The starting design was a nanobody that sat with all three of its CDR loops against a carrier domain-containing protein from Propionibacteriales. Every structure and outcome here was computed, and no binding measurements were involved.

The target sequence: MTLPTPDITSVTTQDAWDAELRSALDGLLADDALAAAFAAPDSDVFALGLDSVRAFELLDRLLDAGADIDFGEFTRRPTVSYLREQGLQIQP

The starting nanobody: QVQLQESGGGLVQPGGSLRLSCAASGSISGIFRVGWYRQDPGKGRELVALIFRVGVLTYAGSVKGRFTISRDNAKNTVYLEMSSLKPEDTAVYYCNALRLLRGGLAEDFWGQGTQVTVSS

Predicted structure:
Amino acid sequence: MTLPTPDITSVTTQDAWDAELRSALDGLLADDALAAAFAAPDSDVFALGLDSVRAFELLDRLLDAGADIDFGEFTRRPTVSYLREQGLQIQP
Amino acid sequence: QVQLQESGGGLVQPGGSLRLSCAASGSISGIFRVGWYRQDPGKGRELVALIFRVGVLTYAGSVKGRFTISRDNAKNTVYLEMSSLKPEDTAVYYCNALRLLRGGLAEDFWGQGTQVTVSS
Repeated sequence: MTLPTPDITSVTTQDAWDAELRSALDGLLADDALAAAFAAPDSDVFALGLDSVRAFELLDRLLDAGADIDFGEFTRRPTVSYLREQGLQIQP
Repeated sequence: QVQLQESGGGLVQPGGSLRLSCAASGSISGIFRVGWYRQDPGKGRELVALIFRVGVLTYAGSVKGRFTISRDNAKNTVYLEMSSLKPEDTAVYYCNALRLLRGGLAEDFWGQGTQVTVSS
């Protein structure tokens, strides 16, 4: 049985998606709230200070990155974990 | 729909330099990832370099310090600047673009390839 070798493309792609998420949330959350959201990825970002106007802006920014995220689904699970899942199927 | 056209390949002496271009027919500003891959006959494609929409860059270890990937969104073009070329860099070089789709799915596009030959 051959153990899989880590794929630099997969690791870098996951890191780049996290960078997209952080960039998209920058200026929409206070710096300490942004840090908390990523440190505890199941945290409710509305509770951390994201209002609905800024949530639309967030999803518009992510659409510019190519991720078409449903607003209704996001509001049912408004977390970094949910946003990370929207990029988990990216494959080389 | 994105179509990719590579150019800039050719024959070069060891230690020489080349600049590859990957021109896109559609906008690349919204493309999640663009990369250069290379392939020897009878082998699979090997990653050379990646550039992400957010500006993150990645290089294969064998080309770090010698190759530079860059992007010009106004020209819809990604470049690979290759210096200190070695015979081992001889390959067909392919441009690849990855677009994100709904639900975390992705779609990729490939160019036709451009030959780089490093020989005395």

Residues are numbered sequentially along each chain, without an antibody numbering scheme. The binder's F32 in CDR1 and F52 and V54 in CDR2 lay along the target helix spanning T12 to E20, and its R53 formed a salt bridge with target E20. From CDR3, L100 reached target W17 and G66. This design was the first template, meaning the best so far, on which each trial was built.

Trial 1 combined T58E and L98G, and came out behind in the prediction. Binder T58 in CDR2 had rested against target I8 and T12, while L98 in CDR3 had no steady contact. The variant could not be placed with confidence, so neither the added charge nor the more flexible backbone could be singled out.

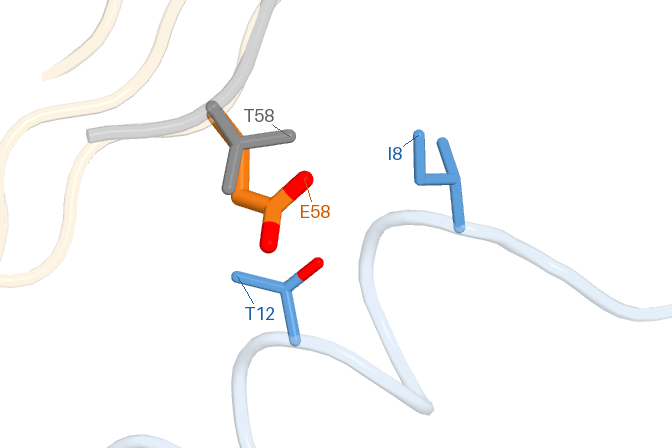
T58E near target I8 and T12, laid onto the template's pose, with the old side chain gray, the new one orange and target residues blue. Here and below, any dashes link polar atoms that lie close in one sampled model; the text counts only contacts that most of the models share.

Trial 2, with R33Y, R53G, Y59R and R102P, also came out behind. Binder R33 had hydrogen-bonded to target T13, Y59 had grazed I8, and R102 had leaned on D68. No reliable pose emerged. Glycine cannot reproduce R53's salt bridge to target E20, which was one plausible cost among several.

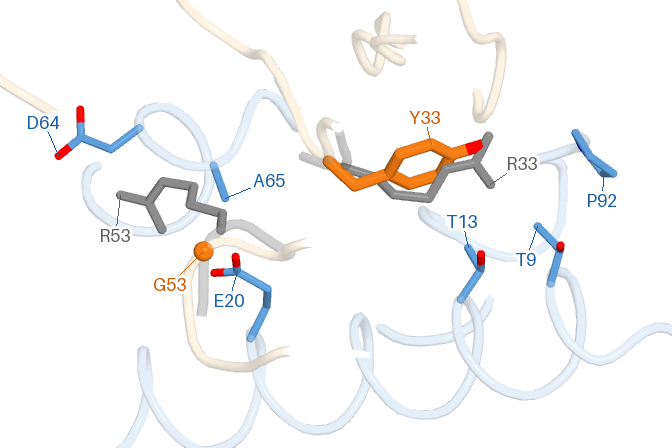
R53G and R33Y laid onto the template's pose, with target residues including T13, E20 and D64.

In trial 3, T58E with R99K left the design behind the template, and its placement was uncertain. Binder R99 had no steady target contact and lysine kept its charge. Suspicion fell on the glutamate beside target I8 and T12, but it had not been tested alone.

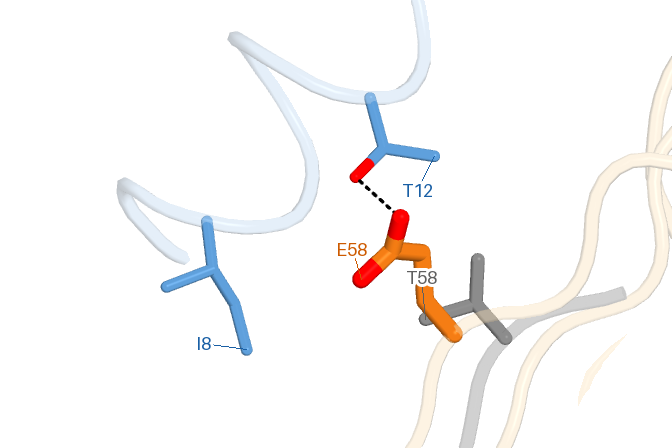
T58E beside target I8 and T12.

Trial 4 brought F32V, T58N, G103M and A106V, and the prediction put it behind. No dependable pose was found. Binder F32 had covered target T13, A16, W17 and E20, a surface that valine is probably too small to span. The other mutations altered the contact with target I8 and T12 and enlarged CDR3 residues that had little or no contact.

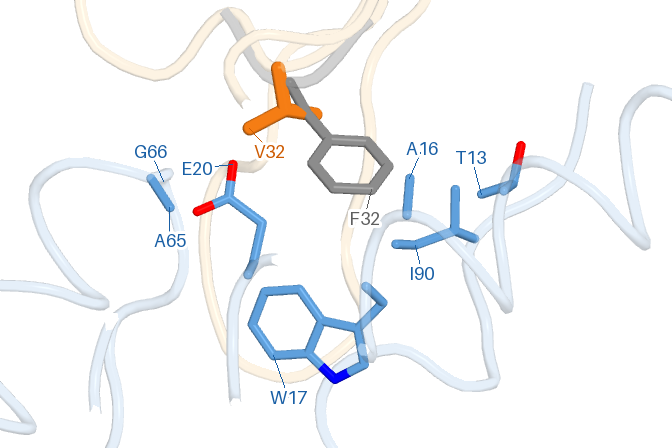
F32V laid onto the template's pose, near target T13, A16, W17 and E20.

R102S, alone in trial 5, came out behind. The binder's arginine had lain against the acidic target D68, and with serine the complex was no longer confidently predicted. In this template, the long, positive side chain may have helped to locate CDR3.

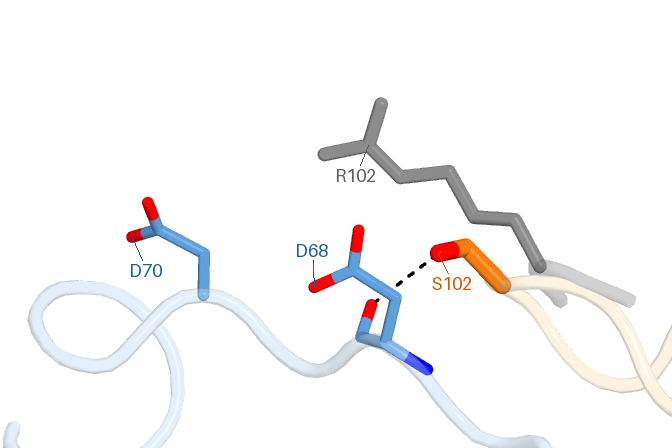
R102S with target D68 and D70.

Trial 6 paired R53I with L100R and fell behind, with no trustworthy pose. It removed the binder's charged partner for target E20 and put a charge where leucine had met target W17. Either mismatch could have been responsible.

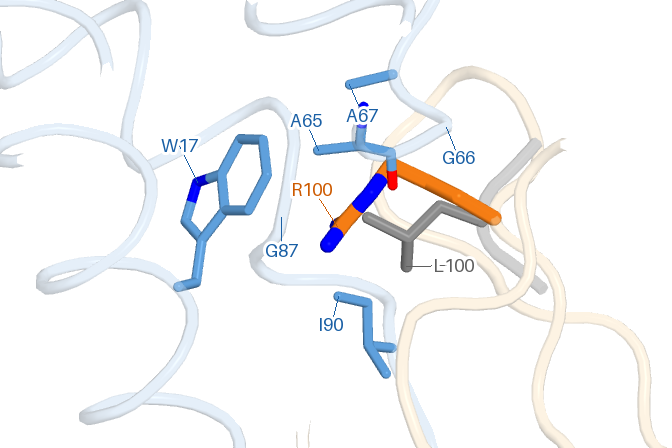
L100R laid onto the template's pose, near target W17, G66 and I90.

With L101H, trial 7 came out behind as well. Binder L101 had only brushed target G66, and the histidine variant had no clear placement. So light a contact does not explain the result.

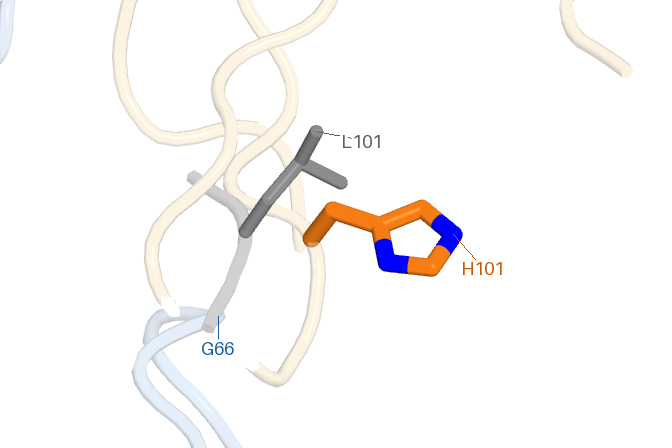
L101H laid onto the template's pose, beside target G66.

Trial 8 combined G30R, T58E, R102S and A106S, and came out far ahead in the prediction. In CDR1, where glycine had only skimmed the surface, R30 reached target L63 and formed a salt bridge with D64. Binder E58 stayed against target I8 and accepted a hydrogen bond from T12. Binder S102 made a backbone-to-backbone hydrogen bond with target D68 and also bonded to the backbone of D70, while S106 just reached I90. Binder L100 gained a backbone bond with target G66, and G104 lost its bond with Q86.

CDR3 thus lay backbone to backbone with a target loop, an arrangement that a small serine may accommodate well. Yet R102S had fallen behind alone, as had T58E in other company, so their value seems to depend on context. No mutation could take sole credit, and all four entered the new template.

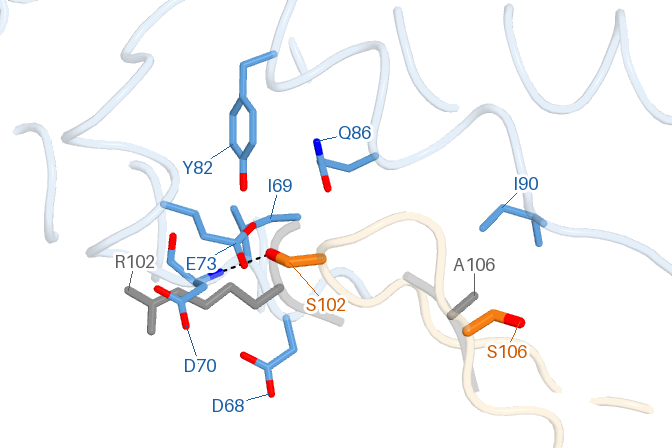
R102S and A106S near target D68, D70 and I90, with the old binder laid onto the new pose.

Trial 9 added I31F and R99K, and came out ahead. Binder F31 grazed target A65 and G66 just as isoleucine had, and K99 lay against G66 as arginine had. Elsewhere, binder F32 gained contact with target I90, while R30 drew away from L63 and E58 from I8. These small shifts do not clearly explain the gain. Both mutations were carried into the template.

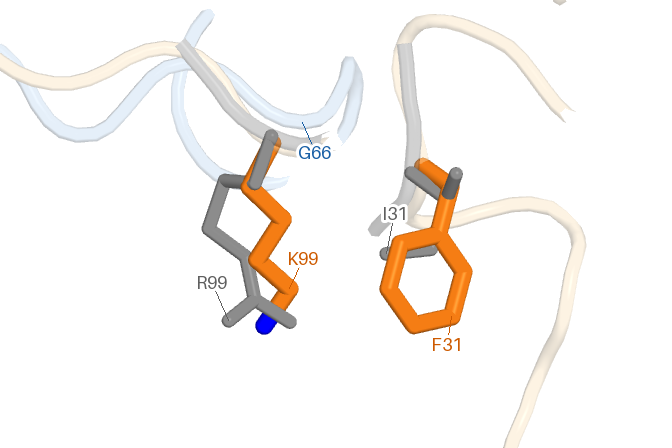
I31F and R99K beside target G66.

V56I, K99R, L100R and S102G put trial 10 far behind, without a credible pose. Binder V56 had scarcely met target T12, and K99R was a reversion. By now, however, L100 nestled against target W17, A67 and I90, with backbone bonds to G66 and D68. Arginine probably suited that nonpolar patch poorly, and glycine may have loosened the paired backbone at binder position 102.

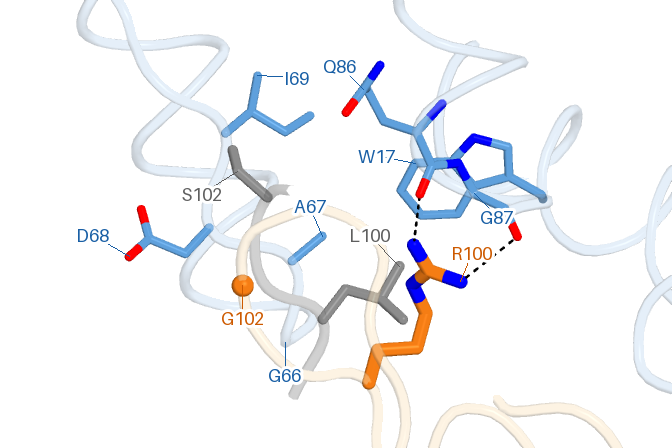
L100R and S102G with target residues including W17, G66, A67 and D68.

Trial 11 made F32L, F52Q, G103S and G104H, and came out far behind in the prediction. The pose shifted. Binder L32 kept target W17 and E20 but lost the rest of the phenylalanine's footprint, and Q52 kept A16 but lost T12 and T13. Binder S103 bonded to the backbone of target D68, where glycine had bonded to Q86, and H104 made new hydrogen bonds with E85 and Q86. The salt bridge from binder R30 to target D64 disappeared. Apparently the new polar contacts could not make up for such losses, including the broad cover of the aromatic rings.

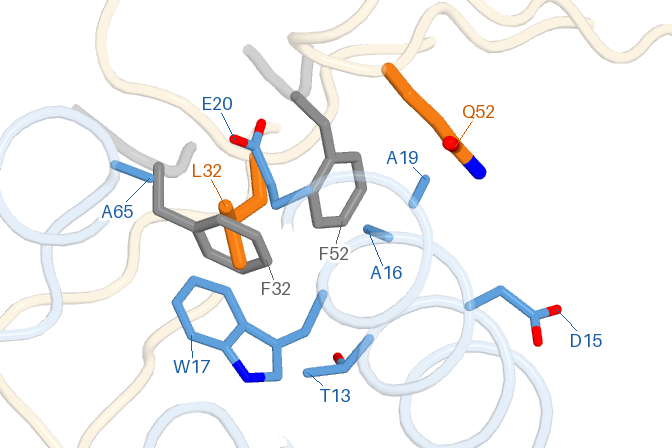
F32L and F52Q near target T13, A16, W17 and E20.

In trial 12, R53Y, E58D, L98D and S102F came out far behind, and the pose was unresolved. The binder gave up its charge opposite target E20, shortened its reach toward T12, and set an acid where leucine had met the nonpolar I90. A bulky ring at position 102 may also have crowded the backbone pairing with target D68.

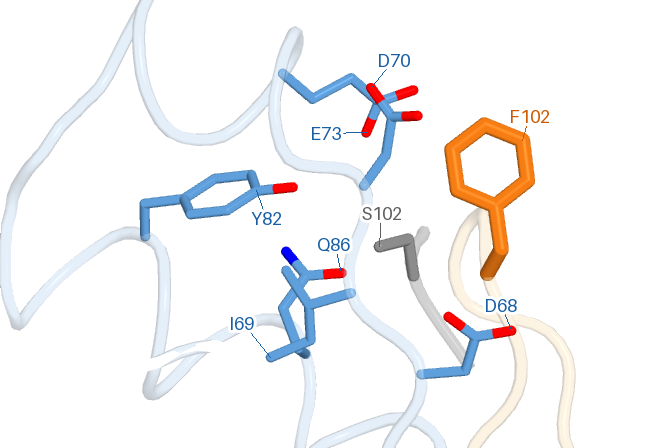
S102F among target residues including D68, I69 and D70.

Trial 13 introduced S29T, R30H, L98T and L101T, and the prediction placed it behind the template. Binder H30 hydrogen-bonded to the backbone of target D64, but the salt bridge was gone, as might be expected of a shorter, mostly neutral side chain. Binder T98 lost leucine's contact with target I90. Positions 29 and 101 kept their faint contacts, making those two losses the likelier causes.

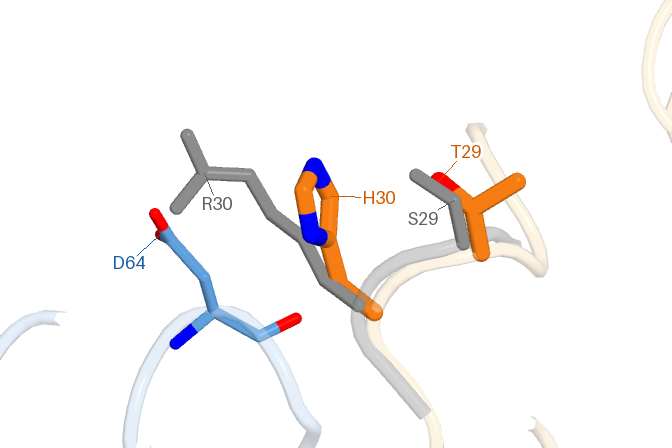
R30H and S29T beside target D64.

F52V, V54Y, K99R and S102W, in trial 14, landed far behind and gave no convincing pose. The binder lost the ring that had covered target T12, T13 and A16, and gained one where valine had fitted against A16 and E20. Tryptophan, like phenylalanine before it, may have been too large beside target D68 and D70, though neither was tried alone.

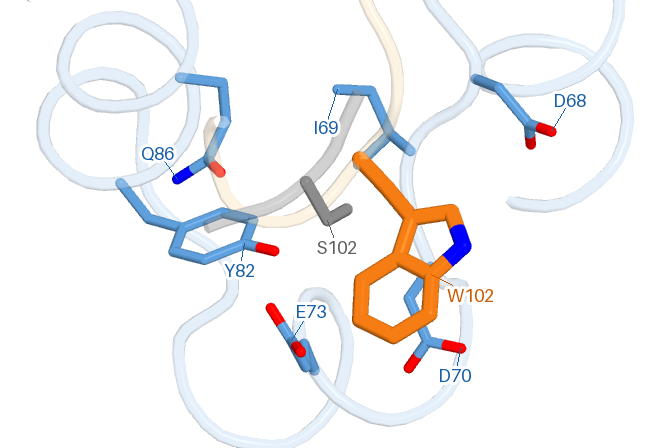
S102W laid onto the template's pose, near target D68, I69 and D70.

Trial 15 changed only L105R, and came out ahead in the prediction. The CDR3 leucine had no steady contact in the template, and arginine merely grazed target I90, while binder E58 regained its hydrogen bond to target T12. Replacing an apparently exposed hydrophobic residue with a positive one may suit this acidic target, but direct contacts offer little explanation. R105 joined the template.

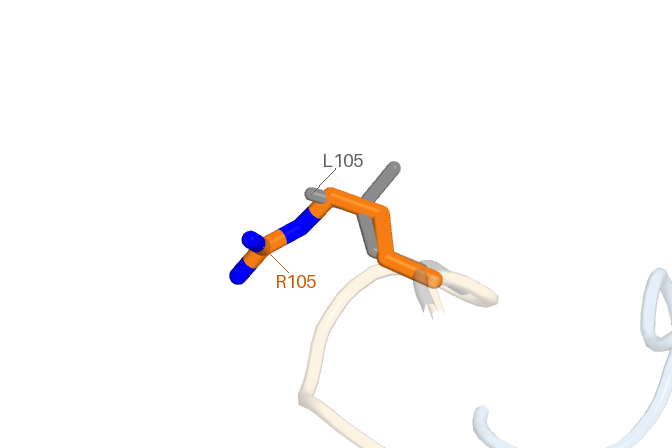
L105R, with no target residue close enough to be drawn.

Trial 16, pairing F32S with L100F, came out far behind and could not be positioned reliably. Both binder residues had lain against target W17. Serine removed most of the nonpolar surface at position 32, and a rigid ring may have fitted poorly where leucine sat among target W17, A67 and I90.

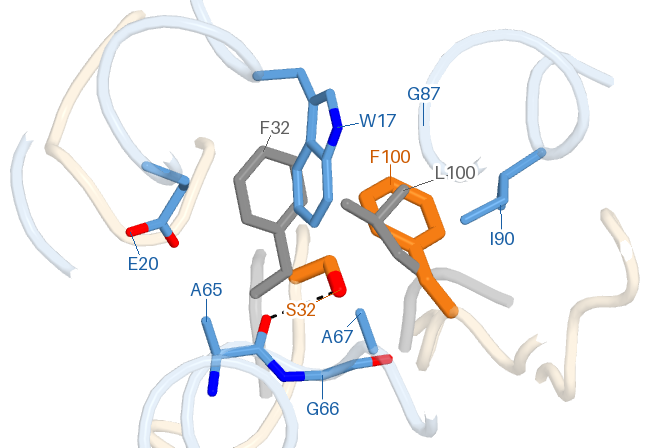
L100F and F32S with target residues including W17, E20, A67 and I90.

With S29D, R53M, Y59F and L100I, trial 17 came out behind. Binder I100 preserved leucine's contacts and backbone bonds and also reached target Q86, while F59 stayed clear of the target. Binder M53 still lay against target E20 and A65 but could form no salt bridge, and D29 lost serine's light touch on D64. Despite new backbone hydrogen bonds from binder V54 and G104, the lost charge pair and an added acid near target D64 may have tipped the balance.

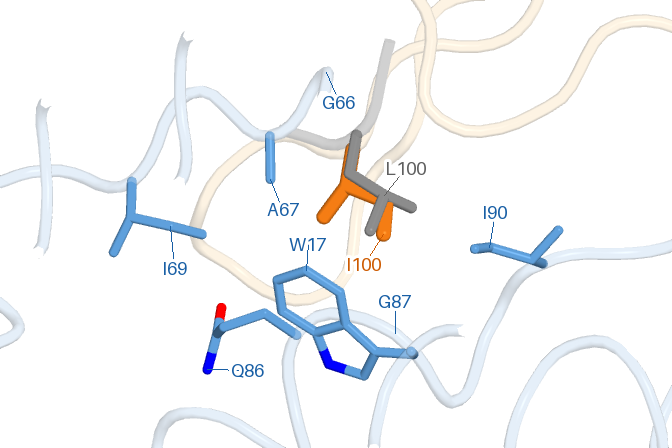
L100I among target residues including W17, A67, Q86 and I90.

The best design overall was therefore the one from trial 15, carrying G30R, I31F, T58E, R99K, R102S, L105R and A106S. It came out far ahead of the start, with a confidently predicted interface.

Its sequence: QVQLQESGGGLVQPGGSLRLSCAASGSISRFFRVGWYRQDPGKGRELVALIFRVGVLEYAGSVKGRFTISRDNAKNTVYLEMSSLKPEDTAVYYCNALKLLSGGRSEDFWGQGTQVTVSS

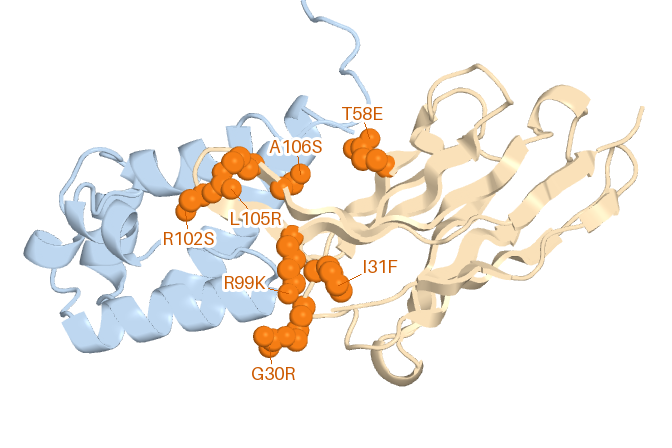
The final complex, with the target pale blue, the binder pale orange and the side chains that differ from the start as orange spheres.

Taken together, the predictions favored a binder with aromatic rings at positions 32 and 52 and a compact valine at 54, covering the target helix from T12 to E20. Around them, they favored arginines at binder positions 30 and 53 to pair with target D64 and E20, and a glutamate at 58 to bond with T12. In CDR3 they favored leucine at 98 against target I90, an aliphatic residue at 100 against W17, A67 and I90, and a small serine at 102, with the backbone paired along target G66 to D70. Lysine at 99 and arginine at 105 accompanied further predicted gains.

The changes to avoid were shrinking the aromatic anchors, neutralizing either salt bridge, putting charge at binder positions 98 or 100, and adding rings at 100 or 102. Most of these were tested only in combination, so the predictions spoke more firmly for the whole arrangement than for any single residue.